Interviewer: One residue seems to define this site, the target's H24, a loop histidine touched by both chains of the antibody. What are we looking at?

Designer: The target is a bacterial thioesterase domain-containing protein, and the binder is an antibody Fv. H24 sits in the middle. H:I34 and H:F99 pack on it from the heavy chain, and L:Q91 packs on it and hydrogen-bonds to it from the light chain. On the heavy side lie an acidic loop (D66, D68) and a greasy patch (A3, M6, I22, Y62, A63). On the light side are R26 and the strand carrying V96 and H98. The prefixes H: and L: mark binder residues; those without a prefix belong to the target. Numbering simply runs along each chain. The poses and binding changes all come from structure prediction; nobody has measured them in a lab.

Interviewer: Here are the sequences we start from.

Target: MNANEMGKGTLLEVLGIEITEIGHGRVVATMPVDHRTHQPFGLLHGGASVALAETVASLGAYALVDQDTESVAGLEINANHVRPVRSGTVTATGTVLHRGRTTMVWDIRIVDDQQRLVCVSRCTIAIIKKS

Starting design, heavy then light chain: VH: QVQLQQSGPGLVKPSGTLSLTCAVSGASGSVSGILSWVRQSPGRGLEWIGGIIIKLGINYSPSLKSRVTMSVDQPKNQFSLHLTSVTAADTAVYYCARFTSSGEYWGQGTLVTVSS VL: DIQLTQSPSSLSVSVGDRVTITCRASQAIDNVLAWYQQKPGKAPKLLLYAASLLLSGVPSRFSGSGSGTDFTLTISSLQPEDFATYYCQHQYKTYFFGGGTKVEIK

The two are predicted to dock like this:
């Protein structure tokens, strides 16, 4: 089983999000820019970019916790959308910036096919004890 | 206290298959976190072989991925390494490990020698 | 492939000294760098990851810094149990280790 198999029947599938790397404090994922992710004027929807960023941060945080005793949940996300995209694919790279006792902070950068910056995001992830 | 206990043969013939198993035990000792295998030899130092995150997937060292398979047996709290077509270059001490940001645990190490 | 170069290869130091070990990547690797400590006959011990995030239970005298290509592990006041070999490792697409830095008693 892999992260892309877990995405079937979820928002990840609806938006075409694919996880391409998961490591120690780093996650990379792609998302198409097409009818699934377009806003009404045919540009990449800023909300779709935020969904991609939150996915990256949440999976990265999940990989870093003790899944037996801890779970993770998005607490806050913010984003600045700095370049319109009409077609192709965007790539998100998330890296962990801080780990506290109950939270993590992730940095997410989204680029287009030419490696130009499309979105800058920060996501706070809550660390929740299971029992 | 989580403990990782390695098992598997320490001698493998050339072109054979190296097979090791790591059993996880203790109060919070299920197979979770990032489960990995690392090897070390005098001439090569430390080399990461691969890692597993339950439900997220398996990642292998690019230099070994054509010959390596890792798997998890969740009911037994075990994870395993298989390395095929071994040569003398695969002689090393093999370690299993479990990493989380709150703790890390290592197996005791297994010297595997590839020899006729 | 992204190469990691550690320097120095060895250090002779005394208890109480401030120790600085560097790791340089041949290409930028964001902050995706880990530091390990290893004593003879023992498994490696992960000290920190993401360049600067200490694992639980690692003494606060250990710290890491850097991003991109240049990374540093610092031991602010060396203790007797800190004599060991230290390795950096990146996890940016590949998972190569540096060659190690042996920290020895003077």
């Amino acid at each position: 089983m892999n992260a892309n198999e877990m995405g079937k029947g979820t928002l990840l599938e609806v938006l075409g999000i694919e996880i391409t790397e998961i490591g120690h404090g780093r996650v990379v994922a792609t998302m198409p820019v097409d009818h699934r992710t377009h806003q009404p004027f045919g540009l990449l929807h800023g909300g779709a970019s935020v969904a991609l960023a939150e996915t990256v941060a949440s999976l990265g945080a999940y990989a870093l916790v003790d899944q037996d005793t801890e779970s993770v949940a998005g607490l806050e996300i913010n984003a600045n959308h700095v370049r319109p995209v009409r077609s192709g694919t965007v790539t998100a790279t998330g890296t962990v910036l801080h780990r506290g006792r109950t939270t993590m902070v992730w940095d997410i950068r989204i680029v287009d096919d030419q490696q130009r910056l499309v979105c800058v995001s920060r996501c706070t992830i809550a660390i929740i004890k299971k029992s | 206290q989580v403990q990782l206990q390695q098992s598997g043969p320490g001698l493998v013939k050339p072109s054979g298959t190296l097979s090791l198993t790591c059993a996880v035990s203790g109060a919070s000792g299920s197979v979770s976190g990032i489960l990995s295998w690392v090897r070390q030899s005098p001439g090569r130092g430390l080399e990461w072989i691969g890692g597993i995150i339950i439900k997220l997937g398996i990642n292998y060292s690019p230099s070994l991925k054509s010959r390596v398979t890792m798997s998890v047996d969740q009911p037994k709290n075990q994870f395993s390494l298989h390395l095929t077509s071994v040569t003398a270059a695969d002689t090393a001490v093999y370690y299993c490990a479990r990493f989380t940001s709150s703790g890390e645990y290592w197996g005791q190490g297994t010297l595997v020698t590839v020899s006729s | 492939d992204i190469q990691l170069t550690q320097s120095p290869s060895s250090l002779s130091v005394s208890v109480g000294d401030r120790v600085t070990i560097t790791c340089r990547a041949s290409q930028a690797i964001d902050n995706v760098l880990a530091w390990y400590q290893q004593k003879p006959g023992k498994a490696p011990k992960l000290l920190l990851y993401a360049a600067s995030l200490l694992l639980s239970g690692v003494p606060s005298r250990f710290s890491g810094s850097g991003s991109g290509t240049d990374f540093t592990l610092t031991i602010s006041s060396l203790q007797p149990e800190d004599f060991a070999t230290y390795y950096c490792q990146h996890q940016y697409k590949t998972y190569f280790f540096g060659g190690g830095t042996k920290v020895e008693i003077k």

Interviewer: The first mutant pairs L:N31L with L:Q91S. How does it fare against the starting design?

Designer: Computed binding goes sharply down, so the starting design stays. L:N31, in CDR-L1, uses its side chain to hydrogen-bond to the backbone of V96. L:Q91, in CDR-L3, does the same to H24 and also packs there. With both changed, the model finds no pose it trusts. Leucine cannot hydrogen-bond through its side chain and serine is much shorter than glutamine, so lost polar contacts are a likely reason, but the two mutations cannot be separated.

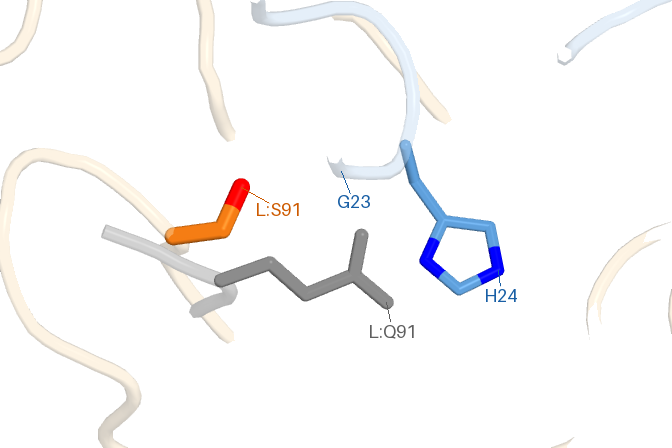
L:Q91S beside target residues G23 and H24, with the old side chain in gray, the new one in orange and the target in blue. Dashes in these pictures mark polar contacts in a single prediction; the discussion ignores those that don't recur across predictions.

Interviewer: Next come H:F99Y, in CDR-H3, and L:V32T, in CDR-L1. Each brings in a hydroxyl. What happens?

Designer: Computed binding goes up, and this mutant becomes the best design so far. The contacts only partly show why. H:Y99 touches H24 more lightly than the phenylalanine did, while L:T32 still packs on R26. Nearby, H:S101 gains a hydrogen bond to E70 but gives up one to the backbone of L64. Perhaps the added polarity suits a site rich in charged and polar groups. Which mutation matters more is unknown.

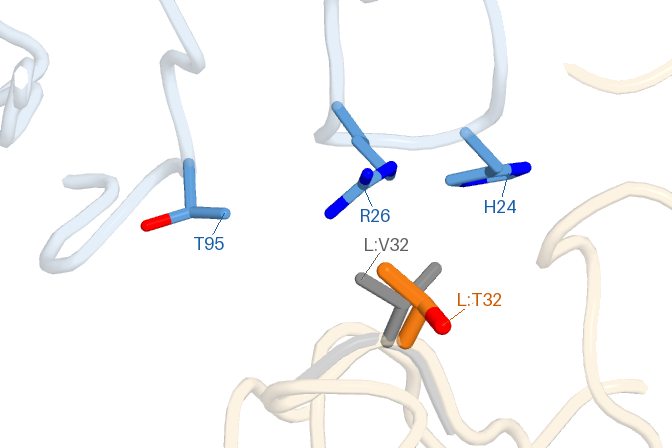
L:V32T with target residues H24, R26 and T95.

Interviewer: Now L:K93S, in CDR-L3. The lysine sits near an acid, E21. Does that charge matter?

Designer: Apparently not much: without it, computed binding goes up, and the serine is carried forward. Lysine only grazes E21, and serine does likewise. Elsewhere, H:L56 gains a backbone pairing with N2, yet H:R98 loses its salt bridge with D66. Those shifts don't settle the matter. One guess is that a long, flexible lysine was earning little here.

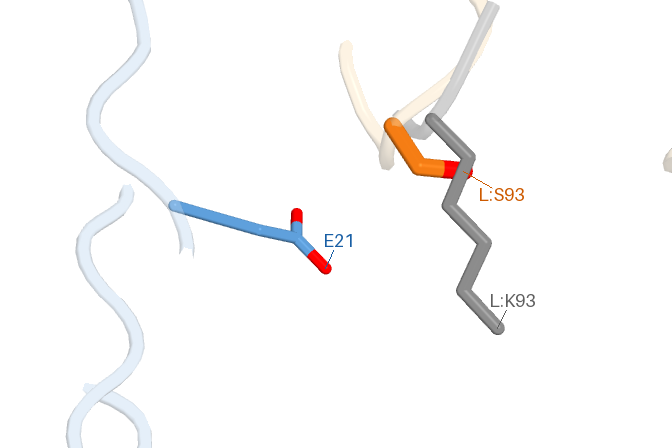
L:K93S and target residue E21.

Interviewer: H:G29T puts a side chain on a CDR-H1 glycine near D68. Is there room for it?

Designer: Computed binding goes down, so the glycine stays. It makes only slight contact with D68, and the threonine makes no lasting contact at all. H:S28 and H:S30 do pick up hydrogen bonds to D68, while H:L56 loses its pairing with N2. The contacts give no clear cause; extra bulk disturbing the loop is one possibility.

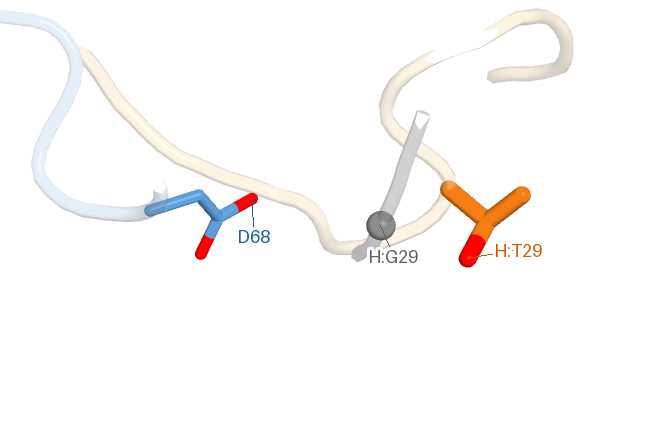
H:G29T near target residue D68.

Interviewer: What about H:I34L together with L:Y95I? The first merely reshapes a greasy side chain under H24; the second removes an aromatic ring from CDR-L3.

Designer: This one sends computed binding sharply down, and neither mutation is kept. H:L34 still packs on H24, just as isoleucine does. L:Y95 lightly touches I22, G23 and H24, and L:I95 holds none of them. H:I53 also lets go of I22 and G23, although H:R98 regains its salt bridge with D66. The lost tyrosine may contribute, but the pair was never split.

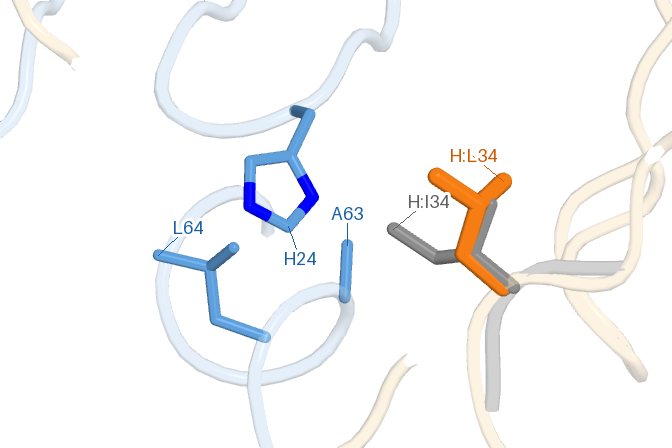
H:I34L with target residues H24, A63 and L64.

Interviewer: Then two charged residues become valine: H:K55V in CDR-H2 and L:D30V in CDR-L1.

Designer: Computed binding drops sharply, and the best design so far is unchanged. The lysine packs along Y62, and the aspartate lies close to R26, T93 and T95. Once both are valine, no reliable pose emerges, so there are no new contacts to read. Removing a negative charge beside R26 is a plausible cost, though the lysine's share is unknown.

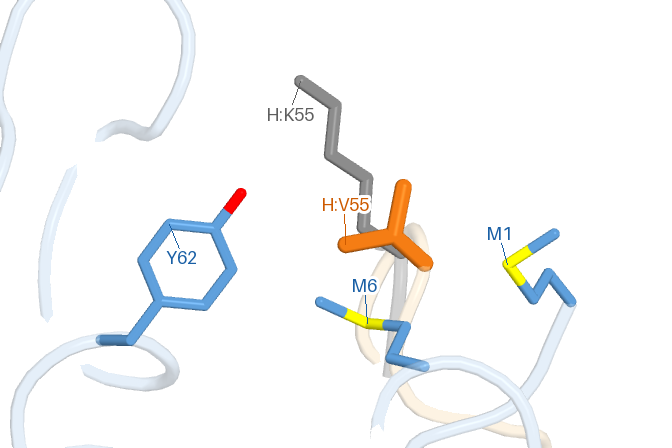
H:K55V among target residues M1, M6 and Y62.

Interviewer: H:G33Q and L:S93G come next, one adding a long side chain and the other removing a small one.

Designer: Down goes computed binding, and both mutations are dropped. H:G33, in CDR-H1, hydrogen-bonds to Q67 through its backbone. H:Q33 packs on D66 instead, and nearby H:S32 loses its bond to D66 while H:S101 loses its bond to E70. L:G93 actually gains a backbone hydrogen bond to E21. A long side chain crowding a tight spot would fit this pattern, but two mutations were made together.

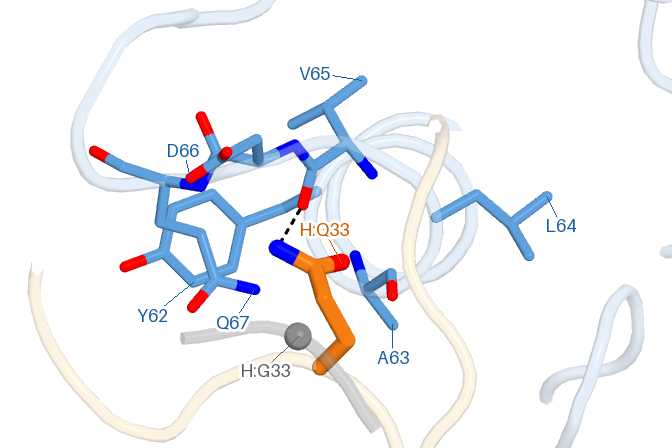
H:G33Q with target residues Y62, A63, L64, V65, D66 and Q67.

Interviewer: Now H:T100S with L:Y92G. That tyrosine packs on R26 and hydrogen-bonds to it, so what does glycine do there?

Designer: Computed binding goes sharply up, and this mutant becomes the best design so far. L:G92 keeps only light contact with E21, I22, G23 and R26, but L:T32 now hydrogen-bonds to R26. On the heavy chain, H:S100 gives up the packing on D66 that threonine had. H:R98 restores its salt bridge with D66, and H:S101 bonds to R99. Shedding bulk may let the neighbors settle closer, though credit can't be divided between the two.

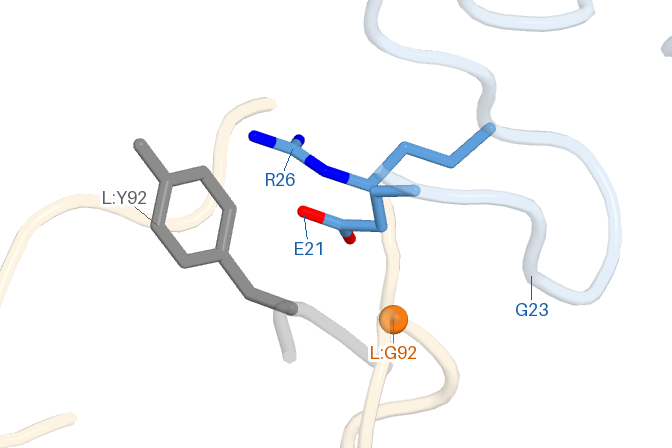
L:Y92G beside target residues E21, G23 and R26.

Interviewer: Two heavy-chain serines grow large in the next mutant: H:S32R and H:S101W. Arginine facing D66 sounds attractive on paper.

Designer: The prediction disagrees: computed binding goes sharply down, and the serines remain. H:S32 hydrogen-bonds to D66, while H:S101 bonds to E70, R99 and the backbone of D66. The double mutant yields no dependable pose. Tryptophan is far bulkier than serine, so crowding is a fair suspicion, but the arginine might be at fault too.

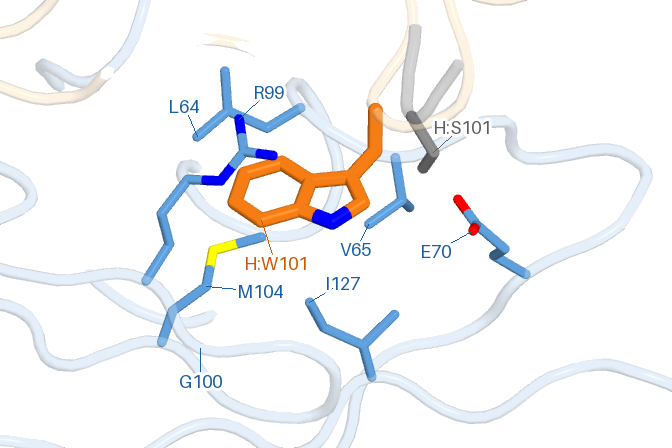
H:S101W with target residues L64, V65, E70, R99, G100, M104 and I127.

Interviewer: H:G33L and H:I53L add or rearrange greasy bulk near A63. Does the patch accept it?

Designer: It doesn't seem to, since computed binding goes sharply down and the best design so far stands. H:L33 packs on A63, but the backbone bond to Q67 is gone. H:L53, in CDR-H2, keeps I22 and loses A63. Around them, H:S32 and H:S101 lose hydrogen bonds to D66, and H:L56 pulls away from A63. Bulk at position 33 again coincides with a loss, and again it has a partner.

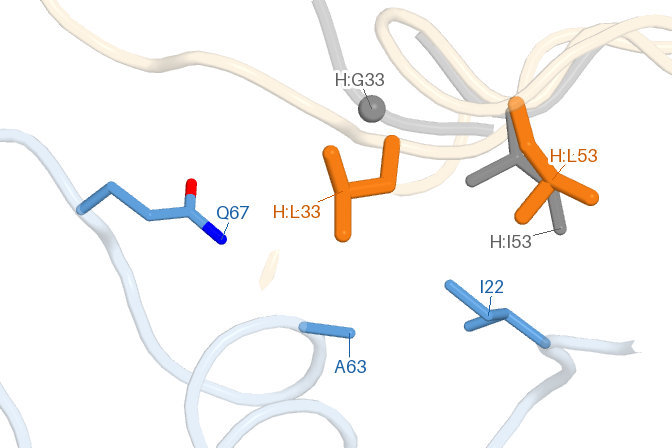
H:I53L and H:G33L with target residues I22, A63 and Q67, the old binder laid onto the new pose.

Interviewer: What does L:L53I do, swapping one greasy side chain for another of the same size in CDR-L2?

Designer: Computed binding hardly moves, so leucine is retained. Both versions pack on V96, L97 and H98. The likely lesson is that this spot needs greasy bulk more than one exact shape.

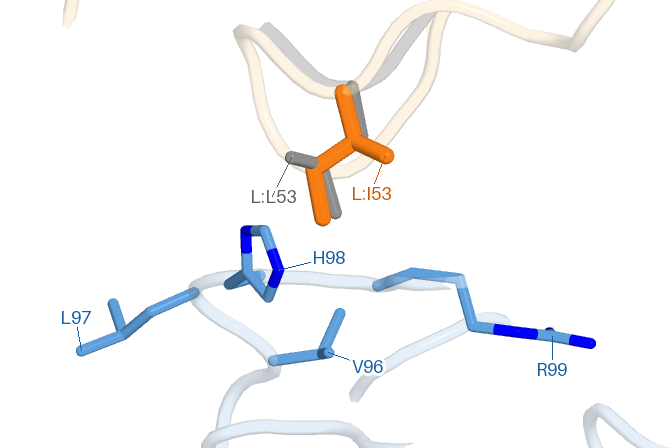
L:L53I against target residues V96, L97, H98 and R99.

Interviewer: Back to position 92 of the light chain, with L:G92P.

Designer: Proline takes computed binding down, and glycine stays. L:P92 does pack on E21, but L:S93 loses its own packing and backbone hydrogen bond there, and L:T32 loses its bond to R26. One new bond, from H:N59 to the backbone of I22, doesn't make up for that. Proline's rigidity probably suits this loop poorly.

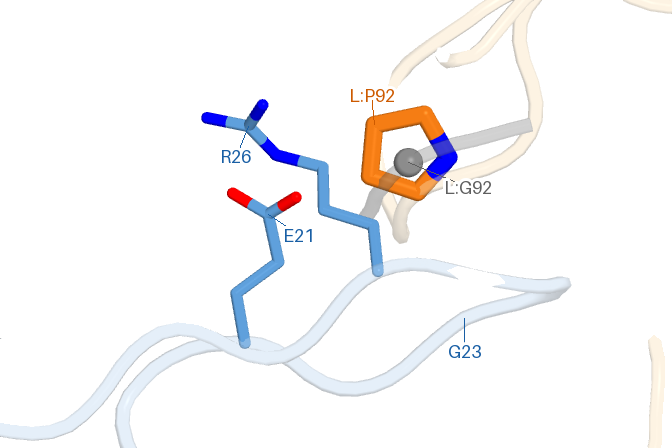
L:G92P with target residues E21, G23 and R26.

Interviewer: L:D30E keeps the negative charge but lengthens the side chain. Is that noticeable?

Designer: Barely; computed binding is about level, and aspartate is kept. Either acid forms a salt bridge with R26, and glutamate also packs on T93. The shared charge is probably what counts.

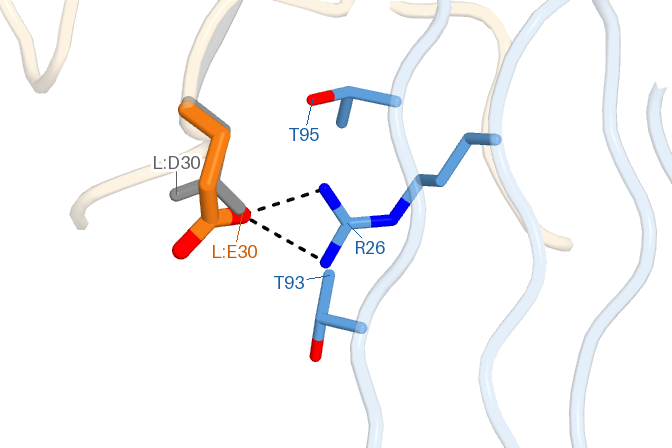
L:D30E with target residues R26, T93 and T95.

Interviewer: Next door, L:N31E trades a neutral amide for an acid.

Designer: That costs a lot: computed binding goes sharply down, and asparagine remains. L:N31 packs on T95 and hydrogen-bonds to the backbone of V96; L:E31 holds neither. The heavy chain shifts too, gaining bonds to D66 but losing H:S101's bond to R99. This mutation stands alone, so the loss belongs to it. A negative charge seems ill-suited here.

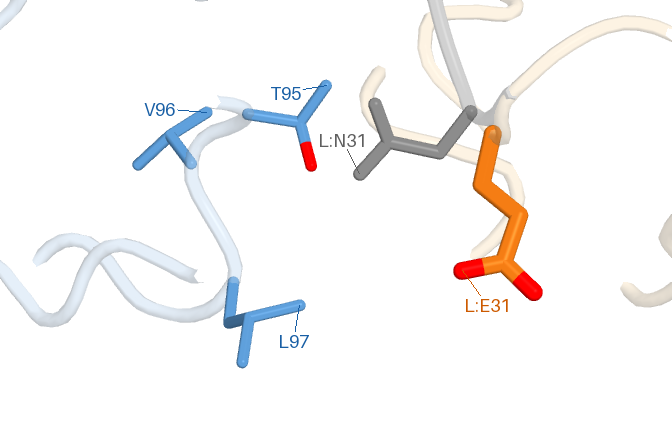
L:N31E beside target residues T95, V96 and L97.

Interviewer: And H:L56N with L:N31H?

Designer: Another sharp fall in computed binding, with nothing carried forward. H:L56, in CDR-H2, packs on A3, M6, I22, Y62 and A63 and pairs through its backbone with N2 and A3. The mutant has no trustworthy pose. Polar asparagine is a poor match for that greasy pocket, but changing L:N31 may hurt as well.

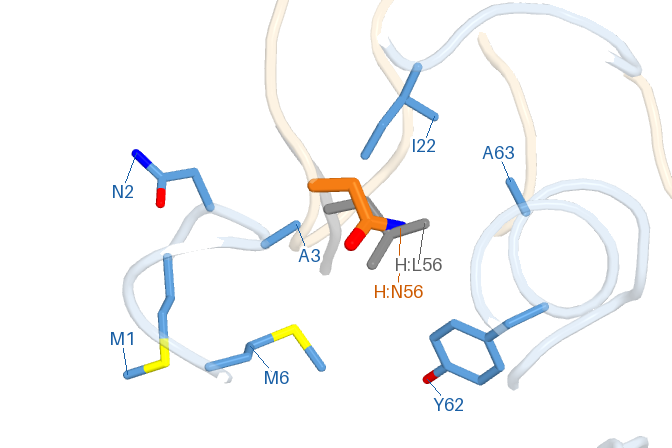
H:L56N among target residues M1, N2, A3, M6, I22, Y62 and A63.

Interviewer: H:Y99V tests the tyrosine itself. What does it contribute?

Designer: Computed binding goes down without it, so tyrosine stays. It packs on H24 and L64 and hydrogen-bonds to R99, whereas valine only brushes H24. H:S32 gains bonds to Q67, but H:I53, H:K55 and H:L56 each lose a packing contact. Valine has neither ring nor hydroxyl, which probably explains much of the drop.

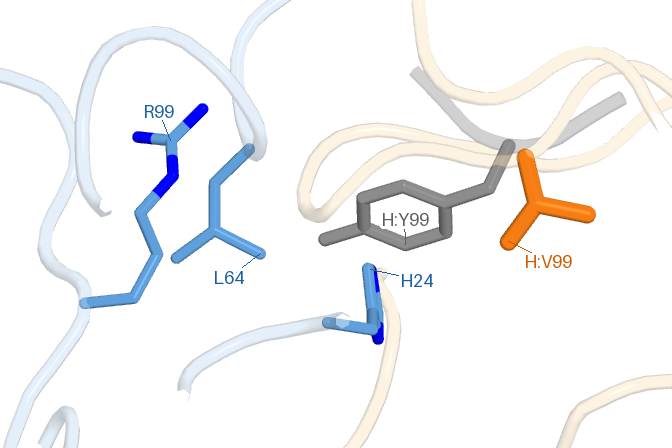
H:Y99V with target residues H24, L64 and R99.

Interviewer: Finally, L:Q91H sets a histidine against the target's own H24.

Designer: Computed binding stays roughly where it was, and glutamine is kept. H:N59 and L:H91 each gain a hydrogen bond, to the backbones of I22 and H24 respectively. L:H91 also keeps the backbone pairing and packing on H24, but L:Y95 loses its contacts there. Those gains and losses may simply offset each other.

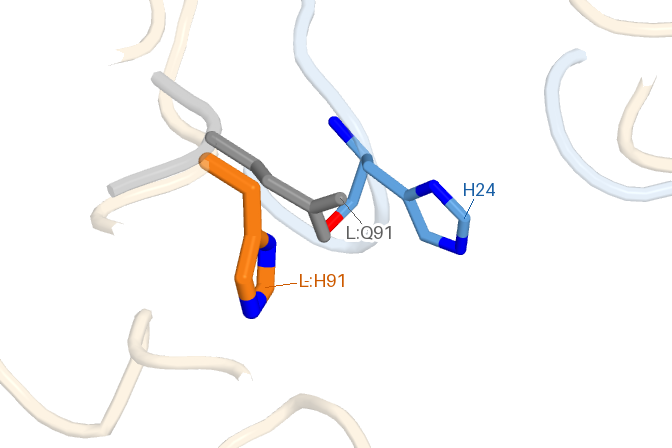
L:Q91H and target residue H24.

Interviewer: So which design finishes on top?

Designer: The mutant that added H:T100S and L:Y92G, which also carries H:F99Y, L:V32T and L:K93S. Its computed binding is far above the starting design's.

Final design, heavy then light chain: VH: QVQLQQSGPGLVKPSGTLSLTCAVSGASGSVSGILSWVRQSPGRGLEWIGGIIIKLGINYSPSLKSRVTMSVDQPKNQFSLHLTSVTAADTAVYYCARYSSSGEYWGQGTLVTVSS VL: DIQLTQSPSSLSVSVGDRVTITCRASQAIDNTLAWYQQKPGKAPKLLLYAASLLLSGVPSRFSGSGSGTDFTLTISSLQPEDFATYYCQHQGSTYFFGGGTKVEIK

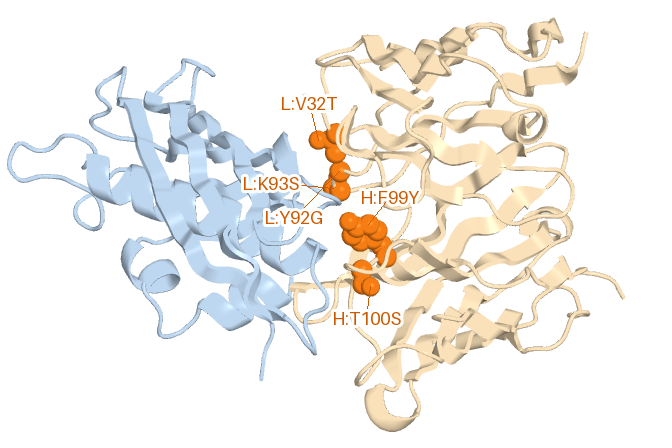
The whole final complex, with the target in pale blue, the binder in pale orange and the side chains that differ from the start as orange spheres.

Interviewer: What, then, does this target want from a binder?

Designer: Around H24, the predictions favor tyrosine over valine at H:99, and either glutamine or histidine at L:91. Beside R26 they favor an acid at L:30, where aspartate and glutamate do equally well. L:31 should stay asparagine, since glutamate alone is costly. L:53 wants a greasy side chain, leucine or isoleucine.

In the light chain's third loop, small residues do well: serine beats lysine at L:93, and glycine beats proline at L:92. Glycine is also preferred to threonine at H:29.

Other advice is less certain, because those mutations came in pairs. Keep H:33 as glycine, H:56 as leucine against the greasy patch, and H:32 and H:101 as small serines near D66. Avoid bulk in those tight spots, and avoid giving up the side chains that bond to the target's backbone.